Sequence variants of an antibody Fv against a fuselloviral protein

The target, a fuselloviral protein from Sulfolobaceae: MSINKEKLGADKVIKNSLDYCDLYIIQKGDKVFLLYLFERRGYYYFKIMPEIVGKWEDCENVVYTAFGLFGFVSNQEELEQKIKEKIEVLMRNVST

The starting Fv, numbered sequentially along each chain: VH: QITLKESGPTLVKPTQTLTLTCTVSGFSLTSYNVHWIRQPPGKALEWLGVIYHRGNTNYNAAFMSRLTITKDNSKNQVVLTMNNMDPVDTATYYCARSDVYMLFLDYWGQGTLVTVSS VL: DIQMTQSPSSLSASVGDRVTITCKASQDAIFIVAWYQQKPGKAPKLLIYDASFRDTGVPDRFSGSGYGTDFTFTISSLQPEDIATYFCQQDRRRRLTFGQGTKLEIK

Backbone model:
Amino acid sequence: MSINKEKLGADKVIKNSLDYCDLYIIQKGDKVFLLYLFERRGYYYFKIMPEIVGKWEDCENVVYTAFGLFGFVSNQEELEQKIKEKIEVLMRNVST
Amino acid sequence: QITLKESGPTLVKPTQTLTLTCTVSGFSLTSYNVHWIRQPPGKALEWLGVIYHRGNTNYNAAFMSRLTITKDNSKNQVVLTMNNMDPVDTATYYCARSDVYMLFLDYWGQGTLVTVSS
Amino acid sequence: DIQMTQSPSSLSASVGDRVTITCKASQDAIFIVAWYQQKPGKAPKLLIYDASFRDTGVPDRFSGSGYGTDFTFTISSLQPEDIATYFCQQDRRRRLTFGQGTKLEIK
Repeated sequence: MSINKEKLGADKVIKNSLDYCDLYIIQKGDKVFLLYLFERRGYYYFKIMPEIVGKWEDCENVVYTAFGLFGFVSNQEELEQKIKEKIEVLMRNVST
Repeated sequence: QITLKESGPTLVKPTQTLTLTCTVSGFSLTSYNVHWIRQPPGKALEWLGVIYHRGNTNYNAAFMSRLTITKDNSKNQVVLTMNNMDPVDTATYYCARSDVYMLFLDYWGQGTLVTVSS
Repeated sequence: DIQMTQSPSSLSASVGDRVTITCKASQDAIFIVAWYQQKPGKAPKLLIYDASFRDTGVPDRFSGSGYGTDFTFTISSLQPEDIATYFCQQDRRRRLTFGQGTKLEIK
């Protein structure tokens, strides 16, 4: 599964395949977001958060963090729409 | 057809070492994890430990001083070794598999009763 | 490690009854909880994974829900073949912990 930057309205999307999940680094304007995408049995789970200076846990530990926004999806079209929505929420919450 | 089958002695004397073998079929030990679980008669399930697809292990802290899990991927075998057996270790011993990332146990062996009698 | 505490430890119900079993985790398990059925003399069988998803071939009368620390397993209409002990399970830190079990009997 790949993420289309144009559908997100993002300037850049970099995919890193990790153990247990895929990490997408998404740049939109001067903001950077981290998207962790997990394949479950019969669905996908994702967690998205603003980039934070410091070390991130591996994929298995990020599932248990309270930080960020999450979503459940069954296909790529739903995934990109929900990611776009979450990015917009995150951008509203940090802007003034 | 996915199967797991436990084999080994059914009677062990106190202080002896138990060795059980889980023989698997229908999946690769390089693609799935294998767990050992026991159940004393009439009691709850106790998770003993896991050998992950990559060969590293994790053990229940209560048993880790006397428990070893190994595998031979080419023989489709996972081996449980438990030292210094005691009558309280009398239980049915199961092996079961999980996905690499999702650690719920979707296939179980039939189990083997191991009696430790003094 | 996370402790899983089931309630009740035993339960008698009639055919057709709605049965509810709960499991409380000592730490946040989010949604990553499984439920097993163990019929007398048999190995356990996976029924529910990720709190609410039925494994293949599991009848619709079995369901689960929960998030965080409180999880519920329900049989919507009890059948005679549902006599079993039911266990919850979590896997945080890639180590498994089972609840102590709930023995279900038909009265």

All structures and binding effects described here were predicted by computation, and none was measured.

(1) The first mutant combined heavy-chain R54P with light-chain I30Y. R54, in CDR-H2, had formed a salt bridge with target D19, and I30, in CDR-L1, had rested against target V63 and Y64. The predicted effect was negative, and the starting Fv remained the parent sequence. No reliable binding pose emerged, leaving the two contributions unresolved.

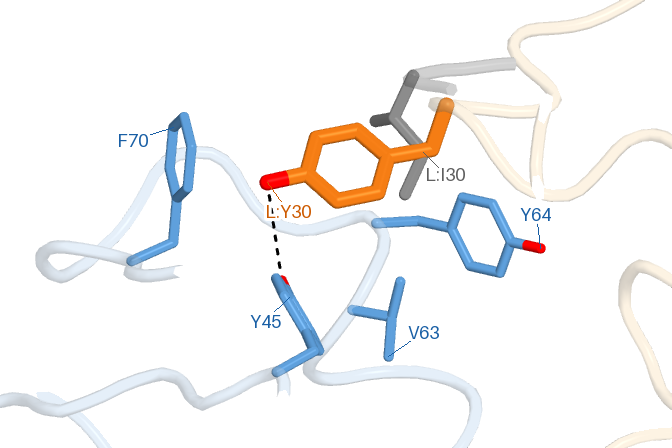
Light-chain I30Y near target V63 and Y64, with the old side chain gray, the new one orange and target residues blue. Only one of the repeated predictions is pictured each time, with dashes for its possible hydrogen bonds; the text goes by what most predictions agree on, which may be fewer bonds.

(2) Heavy-chain Y101F removed the hydroxyl from a CDR-H3 ring that lay against target Y20. The predicted effect was neutral, and the edit was not kept. Phenylalanine made the same contact, suggesting that the hydroxyl added little.

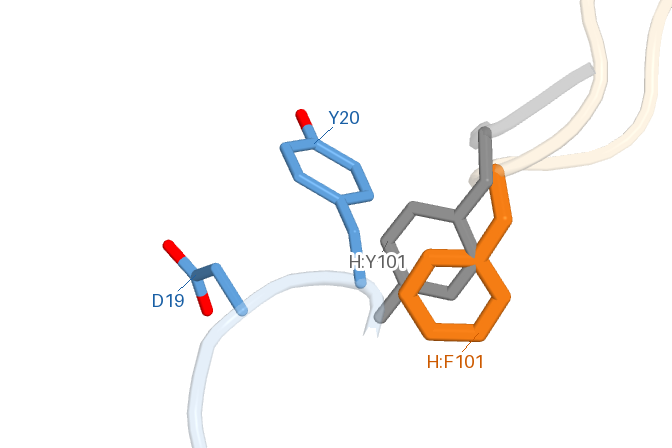
Heavy-chain Y101F beside target D19 and Y20.

(3) Light-chain I32R replaced a CDR-L1 residue that only grazed target R40, V63 and Y64. This had a strongly negative predicted effect. The complex could not be modelled with confidence; a long cation may have been poorly suited to a site beside target R40.

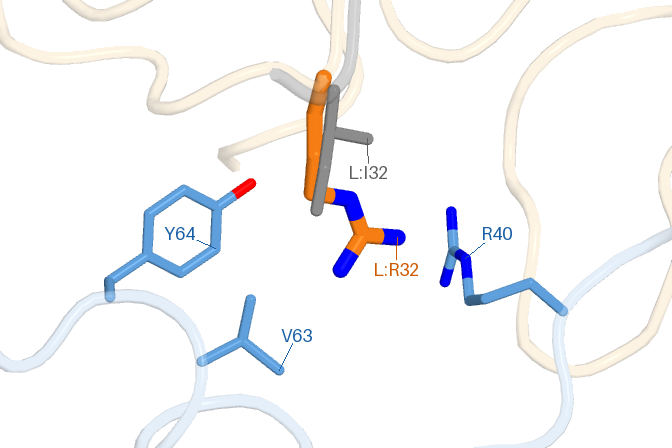
Light-chain I32R laid onto the parent pose, with target R40, V63 and Y64.

(4) Light-chain F31V altered the CDR-L1 ring that packed against target Y45 and F72. The predicted effect was strongly negative. No dependable pose was found, but valine was probably too short to replace the ring against these aromatic residues.

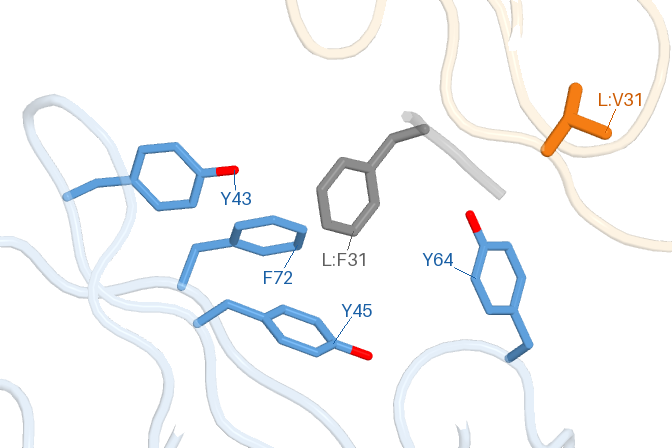
Light-chain F31V laid onto the parent pose, near target Y43, Y45 and F72.

(5) Heavy-chain R54K was made with light-chain F31G and I32E. On the target, R54 had paired with D19, F31 had contacted Y45 and F72, and I32 had brushed R40, V63 and Y64. Together the edits had a strongly negative predicted effect. The binding geometry was uncertain. Loss of the F31 ring could have sufficed, judging from mutant 4, although it was not isolated here.

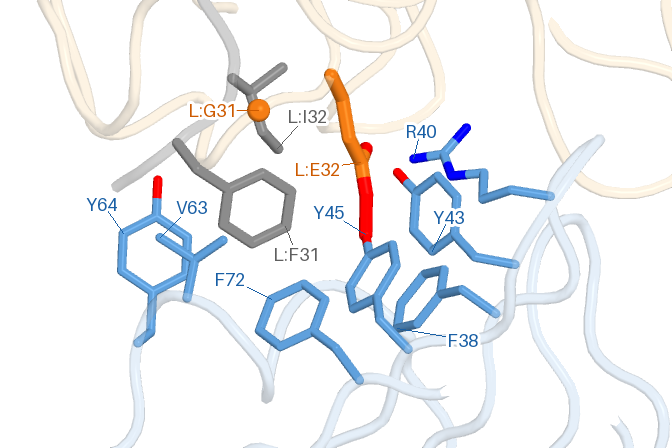
Light-chain I32E and F31G among target R40, Y45, V63, Y64 and F72.

(6) This mutant carried heavy-chain F104Q and light-chain A29W and R92V. F104 (CDR-H3) had lain against target R41, while A29 (CDR-L1) touched target Y64 lightly and R92 (CDR-L3) packed against it. The predicted effect was large and negative. No pose was well defined, and disturbed packing at either target residue may have contributed.

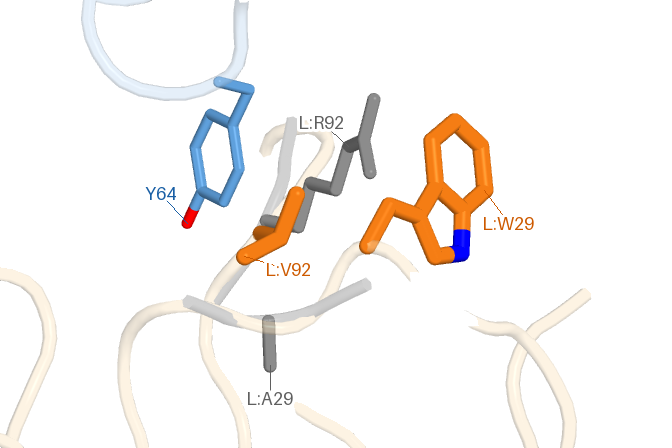
Light-chain R92V and A29W superimposed on the parent pose beside target Y64.

(7) Light-chain D50S and R92G were paired. D50, in CDR-L2, had made a salt bridge to target R40 and a hydrogen bond to target Y43, and R92 had contacted target Y64. A strongly negative effect was predicted. The Fv could not be placed reliably. Serine lacks the charge for a salt bridge and glycine has no side chain to pack, so either loss could have mattered.

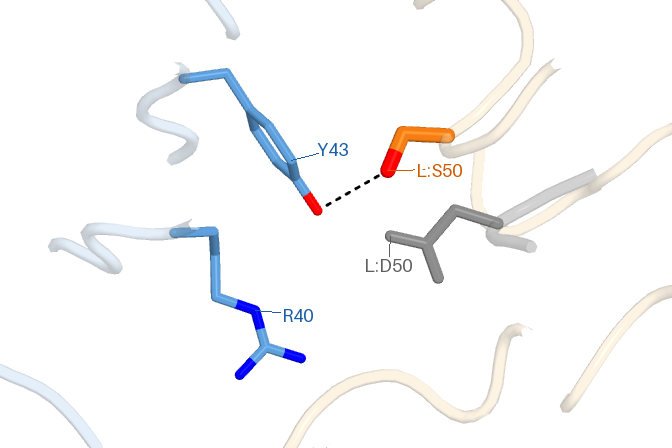
Light-chain D50S with target R40 and Y43.

(8) Heavy-chain R54H accompanied light-chain A29W and I32D. R54 had bridged to target D19, whereas A29 had only skimmed target Y64, and I32 target R40, V63 and Y64. The predicted effect was negative, so the parent sequence was still the starting Fv. Without a trustworthy pose, bulk at position 29 and charge at position 32 were only possible explanations.

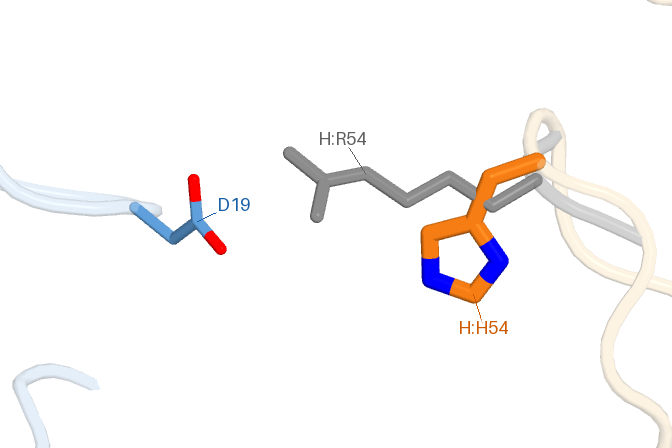
Heavy-chain R54H superimposed on the parent pose beside target D19.

(9) Heavy-chain R54H was next combined with light-chain A29I and F53Y. R54 had paired with target D19, A29 had grazed target Y64, and F53, in CDR-L2, had packed against target Y43. The predicted effect was positive, and all three edits entered the parent sequence. H54 made no stable target contact, I29 still grazed Y64, and Y53 kept the packing against Y43, now joined by light-chain D50. The D19 salt bridge thus appeared dispensable. Closer packing around Y43 may have helped, but no single edit could be credited.

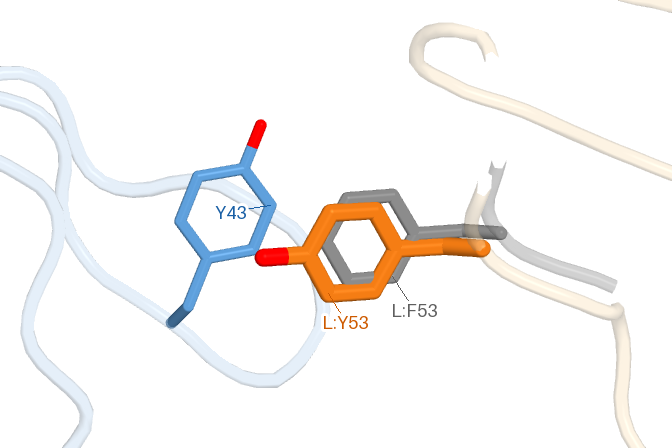
Light-chain F53Y next to target Y43.

(10) Heavy-chain F104P was introduced with light-chain I29Q and R92A. F104 had rested on target R41 and R92 on target Y64, which I29 touched only marginally. The predicted effect was strongly negative. As with mutant 6, which changed the same positions, no reliable pose resulted; removing two large packing side chains was a plausible cause.

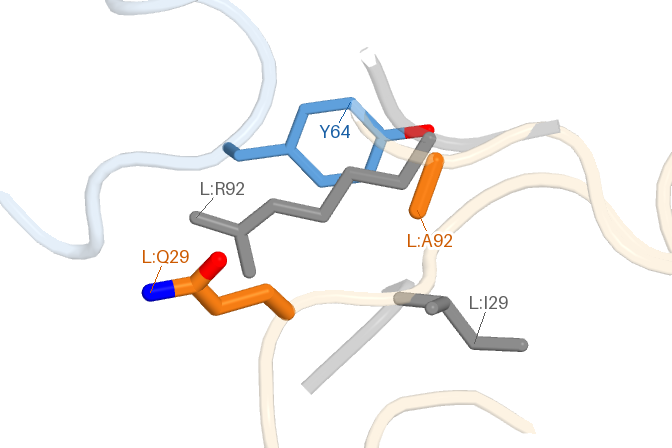
Light-chain R92A and I29Q laid onto the parent pose near target Y64.

(11) Heavy-chain F104Y added a hydroxyl to the ring that contacted target R41. Predicted binding was essentially unchanged, and the parent sequence was retained. Y104 had no persistent target contact, which suggested that this particular contact with R41 was not essential.

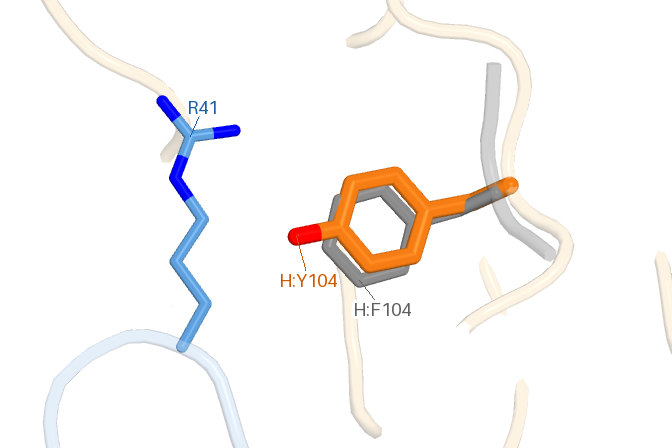
Heavy-chain F104Y with target R41.

(12) Heavy-chain F104Y was then paired with light-chain R93P. F104 had packed against target R41, and R93, in CDR-L3, had brushed target E60. The pair had a negative predicted effect. Y104 grazed target R40 and P93 still brushed E60, but the adjacent light-chain R94 lost its salt bridge to E60. Since F104Y alone was neutral, proline was the likelier cause, perhaps by constraining the loop.

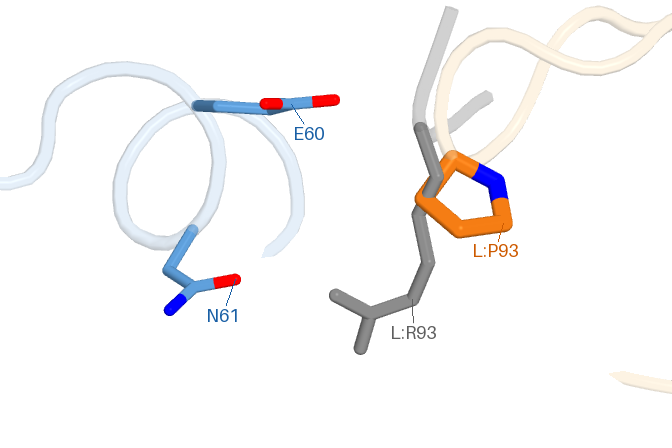
Light-chain R93P near target E60 and N61.

(13) Heavy-chain Y101R exchanged the ring lying against target Y20 for a flexible, charged side chain. The predicted effect was positive, and the edit was carried forward. On the target, R101 packed against Y20 and C21, hydrogen-bonded to the backbone of L18, D19 and C21, and formed a salt bridge with D22. Light-chain D28 also gained packing against target Y64. Arginine probably suited this loop because its stem preserved packing while its guanidinium group reached backbone carbonyls and an acidic side chain.

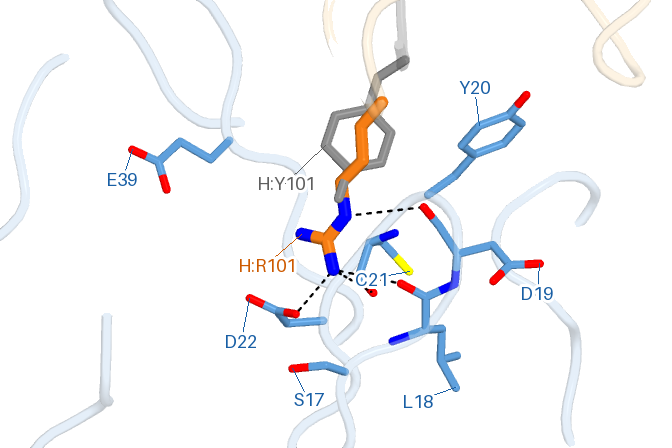
Heavy-chain Y101R with target L18, D19, Y20, C21 and D22.

(14) Heavy-chain M102Q, in CDR-H3, was combined with light-chain I32W and R94T. M102 had contacted target R40 and R41, and I32 had lightly touched target R40 and Y45. R94, in CDR-L3, had packed against target Y20 and E60 and formed a salt bridge with the latter. The predicted effect was strongly negative. Q102 kept both contacts, W32 packed against target F38, R40 and Y45 and hydrogen-bonded to Y43, and T94 made only a backbone hydrogen bond to E60. The pose shifted, and despite some new contacts elsewhere, heavy-chain R101 lost its hold on target L18, D19 and Y20. The bulky tryptophan may have displaced the Fv, though its role was not isolated.

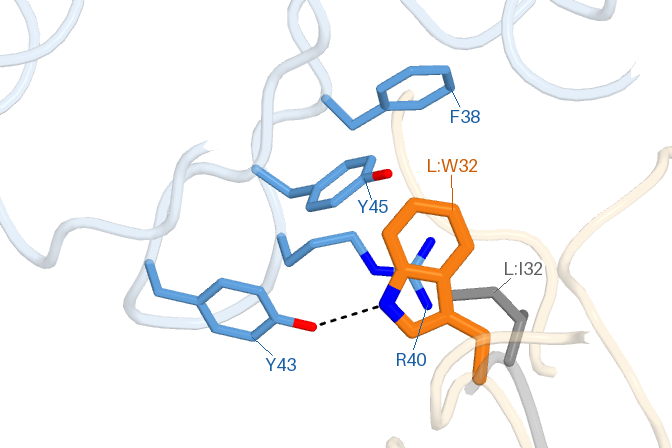
Light-chain I32W among target F38, R40, Y43 and Y45.

(15) Heavy-chain R101W replaced the arginine that engaged target L18 through D22. A large negative effect was predicted. W101 packed against target Y20 and F38 but made none of the hydrogen bonds or the salt bridge, and light-chain D28 lost its packing against target Y64. The polar contacts therefore seemed to explain the advantage of arginine over aromatic residues here.

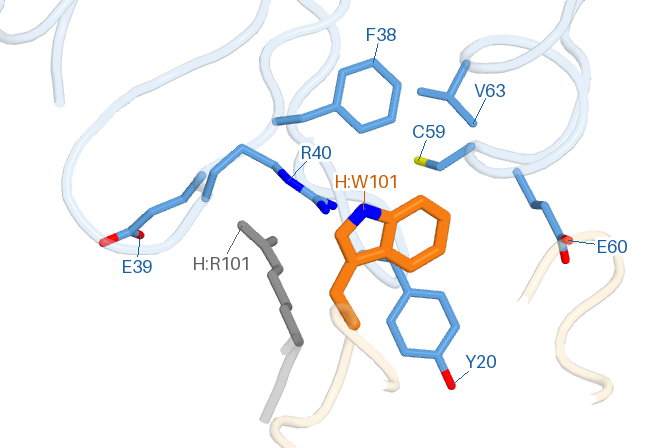
Heavy-chain R101W with surrounding target residues, including Y20 and F38.

(16) Heavy-chain V100P was made together with light-chain I30M. V100, in CDR-H3, had skimmed target Y20, and I30 had rested against target V63 and Y64. Their predicted effect was positive, and both joined the parent sequence. P100 and M30 kept the same contacts. Elsewhere, heavy-chain Y52 gained a hydrogen bond to target Y20, and light-chain D28 and R93 gained backbone hydrogen bonds to target Y64 and E60, respectively. Light-chain R94 lost its packing and salt bridge with E60. Small loop adjustments may have produced the gain, which could not be assigned to either edit.

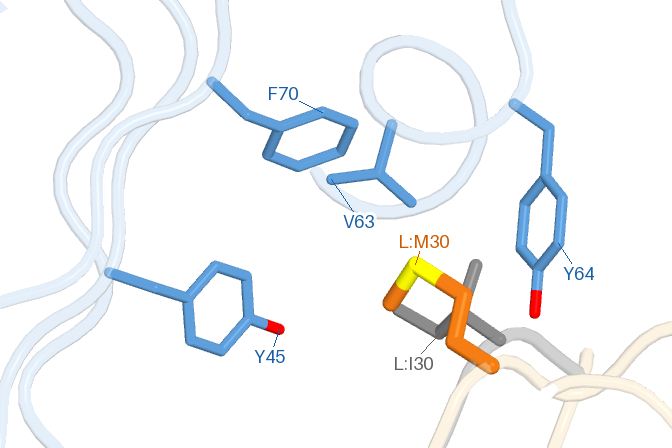
Light-chain I30M near target Y45, V63, Y64 and F70.

(17) Heavy-chain L103F accompanied light-chain D28V and I29L. L103, in CDR-H3, had contacted target Y20. D28, in CDR-L1, had packed against target Y64 and made a backbone hydrogen bond to it, while I29 only grazed it. The predicted effect was strongly negative. F103 contacted target Y20 and R40 and L29 packed against Y64, but V28 scarcely reached that residue. Heavy-chain Y52 lost its hydrogen bond to Y20, and light-chain R94 switched its salt bridge from target D58 to E60. The added packing apparently did not offset the lost hydrogen bonds.

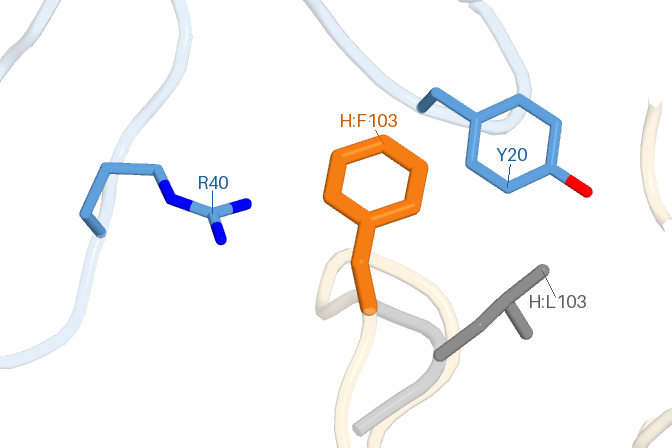
Heavy-chain L103F near target Y20 and R40, with the parent Fv laid onto the mutant pose.

(18) Light-chain I32L substituted an isomer for a residue in slight contact with target R40 and Y45. The predicted effect was strongly negative, and the edit was not kept. L32 touched the same residues just as lightly. However, heavy-chain R101 lost its hydrogen bonds to the backbone of target D19 and C21, and light-chain M30 lost its packing against target Y64. New contacts, including a salt bridge from light-chain D91 to target R40, evidently did not compensate. The local contacts did not explain the result; the β-branched isoleucine may have helped position the neighbouring loops.

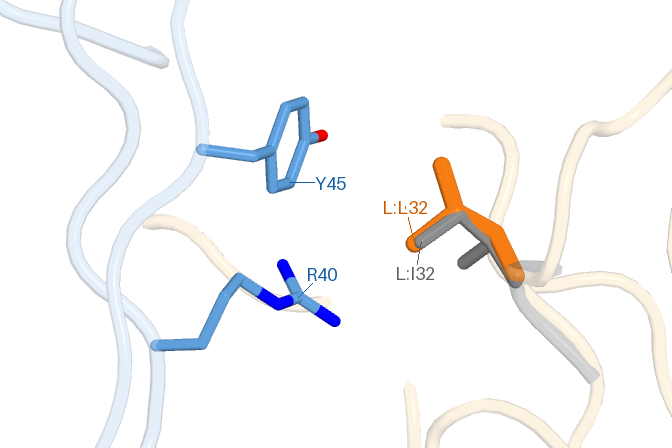
Light-chain I32L beside target R40 and Y45.

Mutant 16 was the best design overall, with predicted binding far better than that of the starting Fv and a confidently modelled interface. It carried heavy-chain R54H, V100P and Y101R and light-chain A29I, I30M and F53Y.

Its sequence: VH: QITLKESGPTLVKPTQTLTLTCTVSGFSLTSYNVHWIRQPPGKALEWLGVIYHHGNTNYNAAFMSRLTITKDNSKNQVVLTMNNMDPVDTATYYCARSDPRMLFLDYWGQGTLVTVSS VL: DIQMTQSPSSLSASVGDRVTITCKASQDIMFIVAWYQQKPGKAPKLLIYDASYRDTGVPDRFSGSGYGTDFTFTISSLQPEDIATYFCQQDRRRRLTFGQGTKLEIK

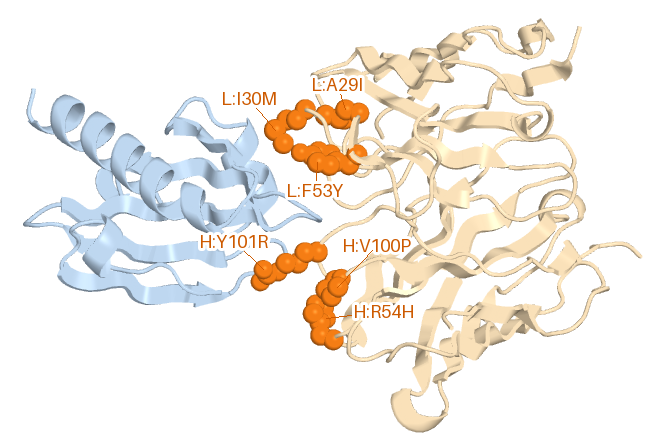
The whole final complex, with the target pale blue, the Fv pale orange and side chains that differ from the start as orange spheres.

The predictions favored arginine at heavy-chain 101, to engage the backbone around target Y20 and the charge of D22. They also favored an aromatic ring at light-chain 31, against target Y43, Y45 and F72, and isoleucine at light-chain 32, where every replacement fared worse despite sparse direct contact. Single edits supported these three preferences.

Other preferences rested on modelled contacts and combined edits. Acidic side chains met the target arginines, with light-chain D50 at R40 and heavy-chain D99 and D106 and light-chain D55 at R41. Light-chain D28, M30 and R92 packed around target Y64, and light-chain Y53 lay against target Y43. Heavy-chain 104 accepted either phenylalanine or tyrosine, and heavy-chain 54 needed no salt bridge. The predictions argued against shrinking light-chain 31 or 92, neutralizing light-chain 50, placing proline at light-chain 93, or adding hydrophobic bulk at the expense of hydrogen bonds to the target loop around Y20.